Designing a minibinder against an OmpR/PhoB-type domain-containing protein

The site on this target, an OmpR/PhoB-type domain-containing protein from Enterobacterales, posed a mixed chemical problem. Aromatic and aliphatic side chains lay among charges, amides and exposed backbone, so a binder had to cover greasy surface while compensating any polar group it took from water.

Target sequence: MDKTIFGYYIEPDVYFDINKRMLVNVDKNIRSHSYSPVTLRETMFHLLVYLLENAKGNIISNSDILLNVWDNYGLSSSNQRLWQVMNALKIKLNSVGVTEDFIMRVESKGYYVRENLVNILYTNKKSSFAGNHSDADQVIY

Starting minibinder, 71 residues: PNLEGYSEKEKEVIYRLDRVAKMVANGVSRREVVKEFKAIMRFSKYDEDLLQVVSRFILHNPDVFAFIFSQ

All structures and binding outcomes here were predictions, with no experimental measurement behind them. Each candidate was made by mutating the running best, initially the starting binder, and its mutations were carried forward only if it ranked higher.

1. Tyrosine 46 to glycine came with histidine 60 to asparagine. The loop tyrosine had rested against target Asn116 and hydrogen-bonded to its backbone, while the histidine, in helix 3, grazed target Tyr141. The prediction: likely a better binder than the running best. Gly46 kept only a backbone hydrogen bond to target Asn119, and Asn60 had no lasting contact. Glycine may have relaxed the loop, but neither mutation was isolated. Both were carried forward.

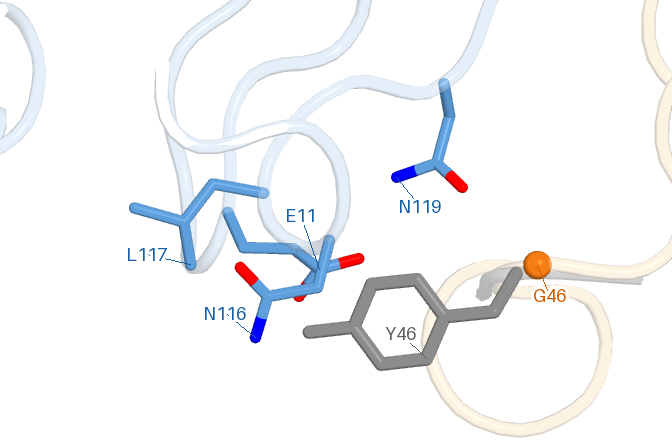
Tyrosine 46 to glycine, with the old side chain gray, the new residue orange and target Glu11, Asn116, Leu117 and Asn119 blue. Each close-up shows one of several predicted models, with close polar atoms joined by dashes; some don't hold up in repeat predictions, and the text doesn't count them.

2. Lysine 38 to leucine altered a helix 2 residue that formed salt bridges with target Asp13 and Asp27 and lay against Val26. With the running best as the baseline, this sharply lowered predicted affinity. Leucine still touched the same residues, but probably covered the carboxylates without offsetting their charge.

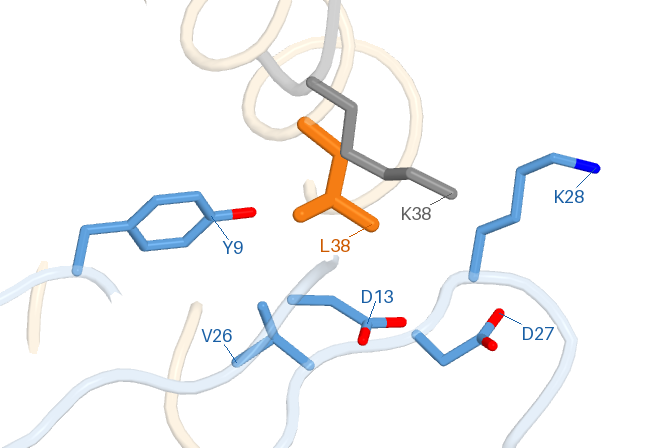
Lysine 38 to leucine, with target Asp13, Val26 and Asp27.

3. Tyrosine 6 to valine accompanied methionine 41 to isoleucine. The loop tyrosine had no regular partner, and the methionine, in helix 2, leaned on target Tyr9. Should the binder carry both, its affinity was expected to fall. Ile41 still met Tyr9 and Val6 stayed free, but the binder shifted, losing contacts with target Glu11 and Val24 and the Gly46 bond to target Asn119. Either β-branched replacement might have disturbed the fit.

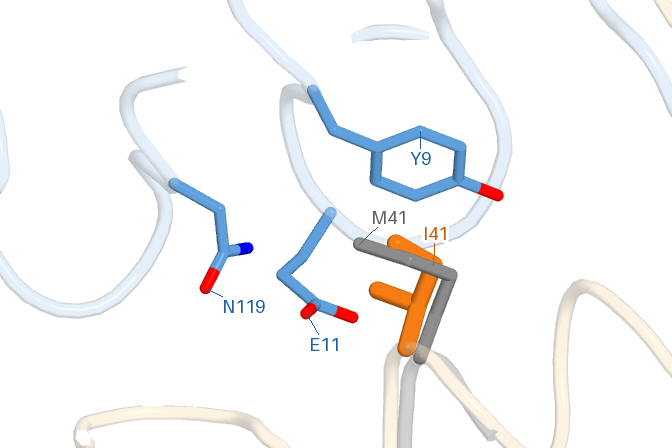
Methionine 41 to isoleucine, with target Tyr9, Glu11 and Asn119.

4. Aspartate 18 to tyrosine, in helix 1, joined arginine 56 to isoleucine, in helix 3. Neither original residue consistently touched the target. Computationally, this candidate bound unfavorably compared with the running best. Tyr18 brushed target Gln138 and Ile140, and Ile56 settled against target Phe129. The binder also moved, so these contacts may have come at the expense of its overall fit.

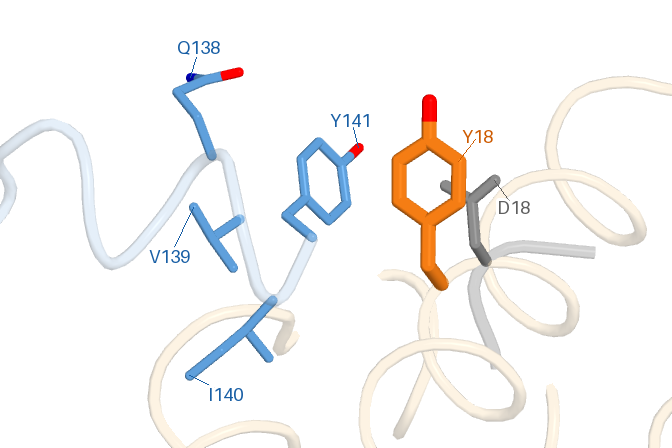
Aspartate 18 to tyrosine, with target Gln138 through Tyr141.

5. Serine 70 to glycine changed a loop residue near the binder's end that had no stable target contact. Once it was introduced, the design became a tighter binder in the prediction. The Gly70 backbone hydrogen-bonded to target Lys28, perhaps because glycine permits backbone angles that serine disfavors. The mutation was kept.

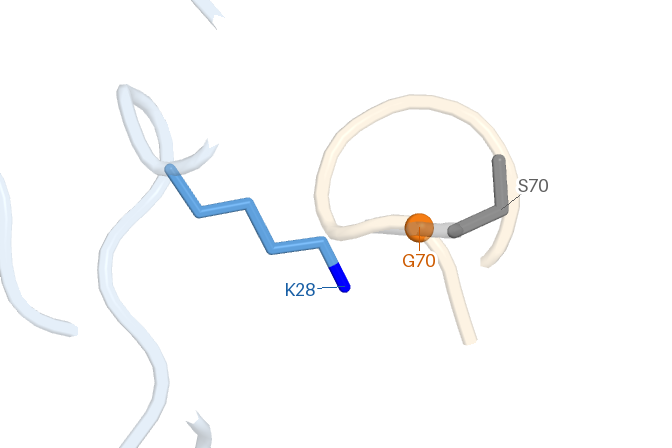
Serine 70 to glycine, with target Lys28.

6. Glycine 46 to histidine was paired with isoleucine 68 to phenylalanine. The glycine backbone had bonded to target Asn119, and the isoleucine, in helix 4, skimmed target Val26. The predicted call was reduced binding. Yet His46 kept that bond and engaged target Asn116 as tyrosine had, while Phe68 pressed on Val26. Elsewhere, a salt bridge to target Glu11 and packing against Tyr141 appeared, and contact with target Val24 vanished. A ring at position 46 may again have been costly, although the contacts did not settle the cause.

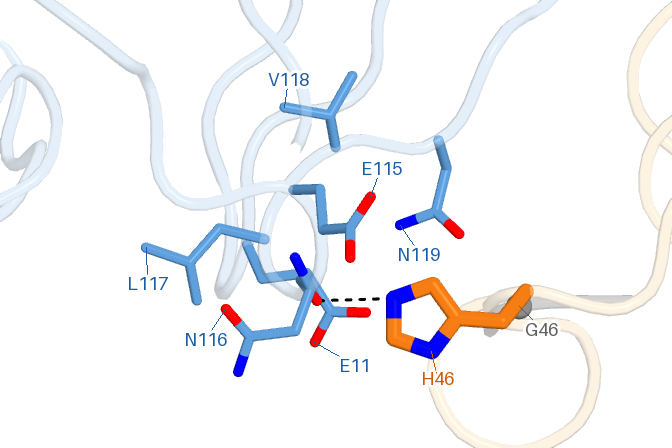
Glycine 46 to histidine, with target Glu11, Asn116 and Asn119.

7. Glutamate 48 to tyrosine replaced a helix 3 residue that formed a salt bridge with target Lys3 and both touched and hydrogen-bonded to target Tyr122. The computed verdict: likely a far poorer binder than the running best. Tyr48 only grazed target Ile120 and Tyr122, and binder Lys38 lost its packing against target Asp27. A neutral ring apparently could not replace the carboxylate's polar pairing.

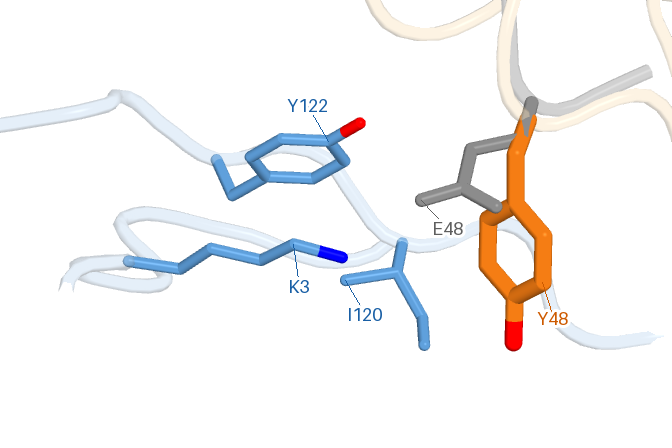
Glutamate 48 to tyrosine, with target Lys3, Ile120 and Tyr122.

8. Lysine 45 to serine shortened a loop residue lying against target Glu11. Relative to the running best, this raised predicted affinity. Ser45 hydrogen-bonded to target Glu11 and Asn119, suggesting that a short, well-placed hydroxyl suited this spot better than a long, flexible cation. The serine was carried forward.

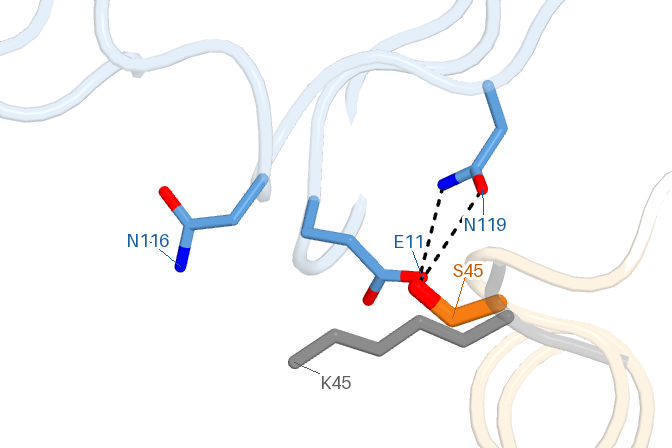
Lysine 45 to serine, with target Glu11, Asn116 and Asn119.

9. Glutamine 52 to isoleucine changed a helix 3 residue that lay along target Tyr122 and hydrogen-bonded to its backbone. Should the binder carry it, affinity was predicted to fall steeply. Ile52 scarcely reached Tyr122, and the likely cost was losing both glutamine's length and its hydrogen-bonding amide.

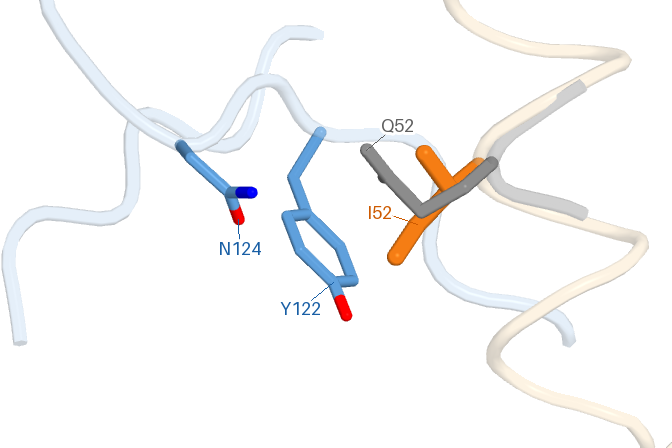
Glutamine 52 to isoleucine, with target Tyr122 and Asn124.

10. Tyrosine 6 to phenylalanine removed the hydroxyl from a loop residue that now brushed target Tyr141. Computationally, the candidate bound comparably to the running best. Phe6 brushed target Ile140 instead, and exchanging marginal contacts presumably mattered little. Tyrosine stayed.

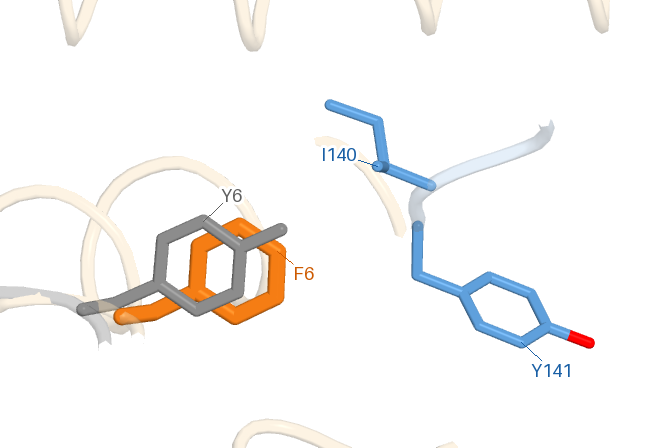
Tyrosine 6 to phenylalanine, with target Ile140 and Tyr141.

11. Isoleucine 14 to leucine reshaped a helix 1 side chain resting on target Tyr141. With it introduced, the modelled binder became neither tighter nor weaker. Leu14 held no lasting contact and the binder's placement shifted, which suggested that the original contact was dispensable.

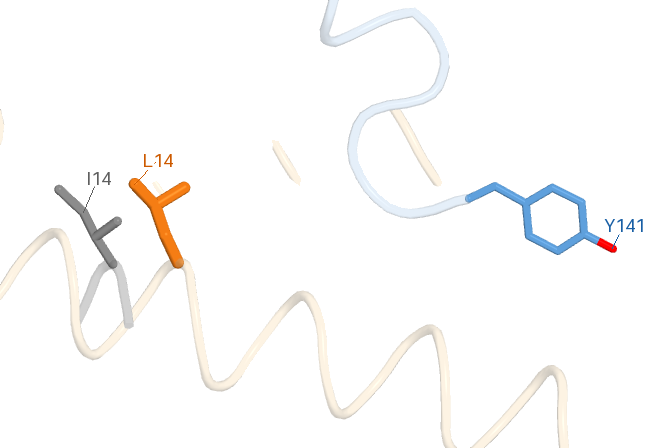
Isoleucine 14 to leucine, with target Tyr141.

12. Phenylalanine 37 to isoleucine came with phenylalanine 65 to valine. The first ring, in helix 2, lightly touched target Tyr9, and the second, in helix 4, sat against target Tyr15. The prediction called for greatly reduced binding. Neither replacement kept a steady contact, and binder Lys38 came away from target Val26. Lost aromatic packing on Tyr15 was a plausible cause, though position 37 could have contributed.

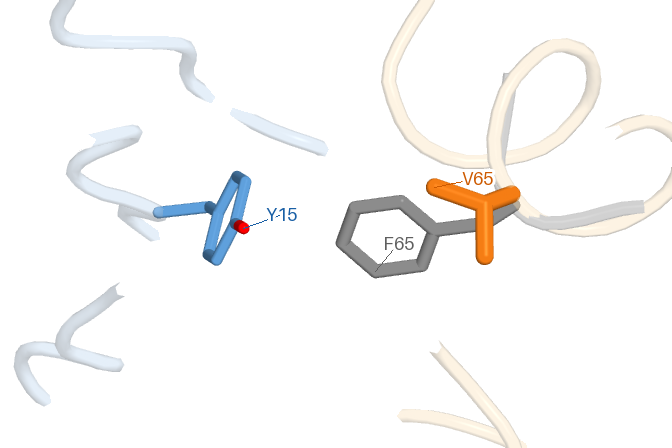
Phenylalanine 65 to valine, with target Tyr15.

13. Leucine 59 to glutamine accompanied phenylalanine 69 to leucine. In helix 3, Leu59 had contacted target Phe6 and Thr123; in helix 4, Phe69 had covered target Tyr15, Val24 and Val26. The prediction: likely a better binder than the running best. Gln59 retained Phe6, Leu69 retained Tyr15 and Val24, and binder Gln71 gained a hydrogen bond to target Lys20. The binder's tail may have settled more favorably, but neither mutation could be credited alone. Both were kept.

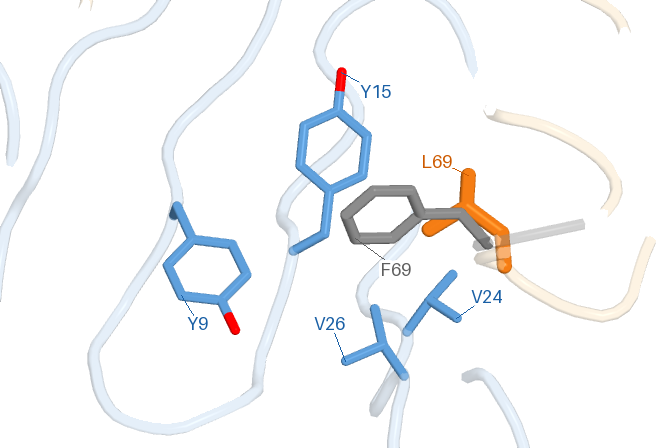
Phenylalanine 69 to leucine, with target Tyr9, Tyr15, Val24 and Val26.

14. Arginine 56 to leucine removed a helix 3 charge that now just reached target Ile140. Against the running best, predicted affinity stayed at baseline. Leu56 found no regular partner, suggesting that the arginine had contributed little.

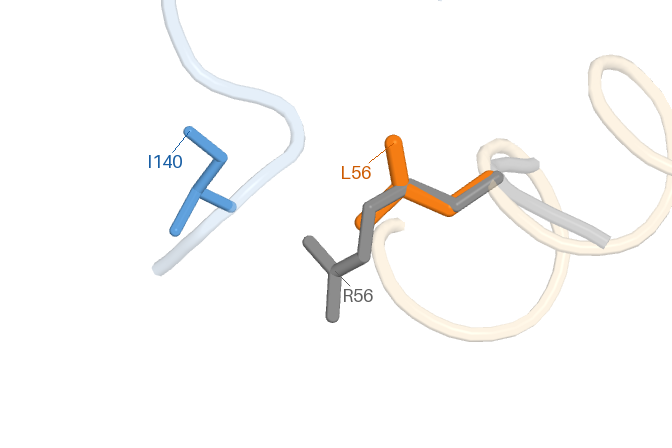
Arginine 56 to leucine, with target Ile140.

15. Arginine 56 to valine put a smaller, β-branched residue where arginine skimmed target Ile140. Should the binder carry it, affinity was expected to hold steady. Val56 also made no lasting contact. This tolerance hinted that Tyr18 had burdened candidate 4, although isoleucine 56 was never tested alone.

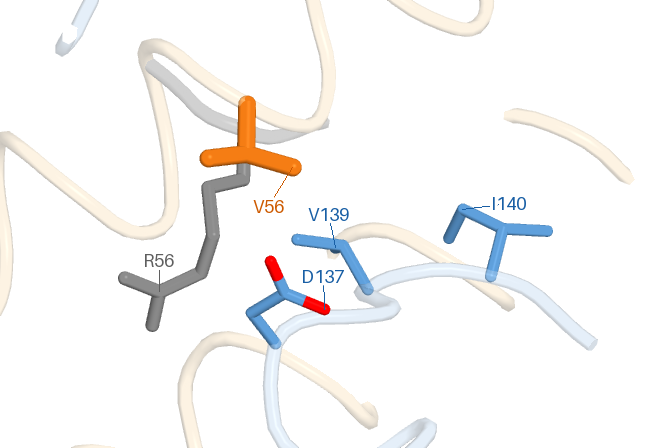
Arginine 56 to valine, with target Asp137, Val139 and Ile140.

16. Phenylalanine 37 to isoleucine was combined with phenylalanine 65 to glycine, replacing the rings that respectively grazed target Tyr9 and rested on target Tyr15. Computationally, this candidate bound very unfavorably compared with the running best. Neither new residue engaged the target. Binder Ile68 moved from target Val26 to Tyr15, Leu69 left target Val24, and Glu48 lost its hydrogen bond to target Tyr122. A regained Ser45 bond to target Glu11 and new Ser55 packing on Tyr122 apparently could not compensate. The two mutations again remained unseparated.

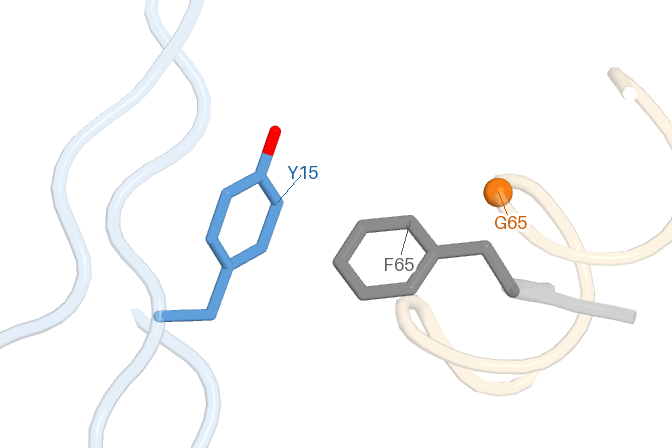
Phenylalanine 65 to glycine, with target Tyr15.

17. Asparagine 60 to serine trimmed a helix 3 residue in glancing contact with target Ile140. Once it was introduced, predicted binding was neither tighter nor weaker. Ser60 had no persistent contact, consistent with a peripheral position, and asparagine stayed.

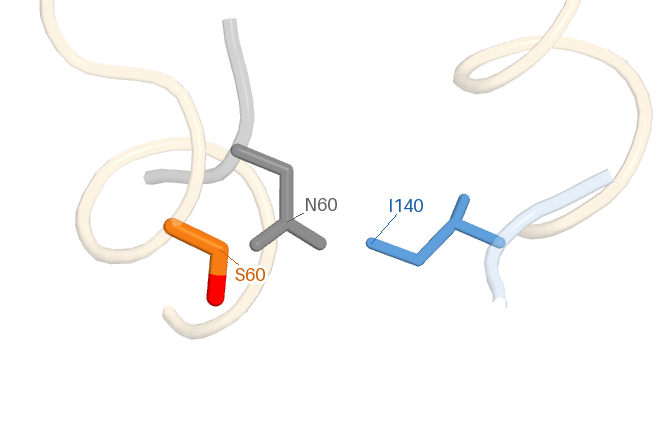
Asparagine 60 to serine, with target Ile140.

18. Tyrosine 6 to phenylalanine was tried on the current running best, where the tyrosine hydrogen-bonded to the backbone of target Tyr141. The predicted call was essentially unchanged binding. Phe6 made no steady contact, so that bond to the end of the target chain was probably worth little.

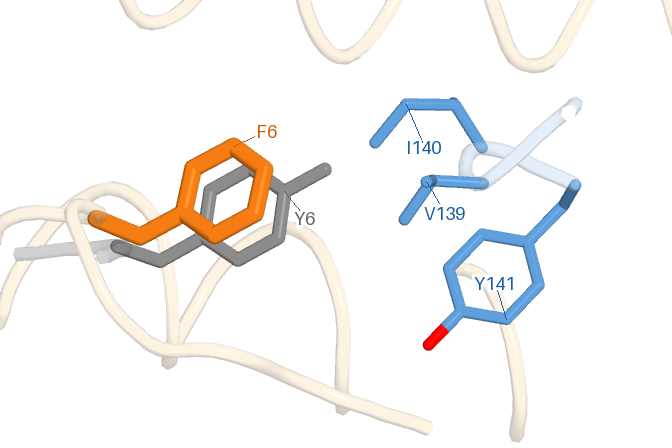
Tyrosine 6 to phenylalanine, with target Val139, Ile140 and Tyr141.

The overall best was candidate 13, predicted to bind far better than the start. It carried lysine 45 to serine, tyrosine 46 to glycine, leucine 59 to glutamine, histidine 60 to asparagine, phenylalanine 69 to leucine and serine 70 to glycine.

Final sequence: PNLEGYSEKEKEVIYRLDRVAKMVANGVSRREVVKEFKAIMRFSSGDEDLLQVVSRFIQNNPDVFAFILGQ

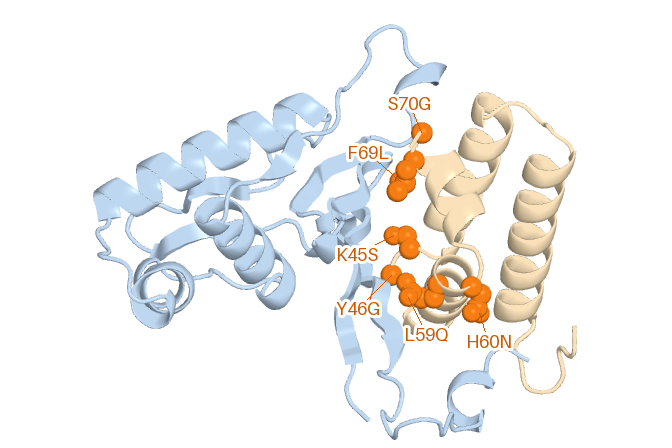
The final complex, with the target pale blue, the binder pale orange and side chains that differ from the start as orange spheres.

The predictions favored a binder that answered the target's polar groups: lysine at 38 for target Asp13 and Asp27, glutamate at 48 for target Lys3 and Tyr122, and glutamine at 52 for target Tyr122. They also favored keeping the binder's phenylalanines at 37 and 65, tested only together, with the latter against target Tyr15. Binder Ile68 and Leu69 extended that packing over target Val26 and Val24, while Ser55, Ile58 and Gln59 covered target Phe6 and Met41 met target Tyr9, though none was varied alone.

In the binder's loops, the predictions favored small residues able to hydrogen-bond at close range: serine at 45 and, through their backbones, glycines at 46 and 70. Positions 6, 14, 56 and 60 tolerated the single mutations tried without predicted gain. The changes to avoid were hydrophobic replacements at 38, 48 or 52, shrinking the rings at 37 and 65 together, and adding bulk merely to touch more of the target.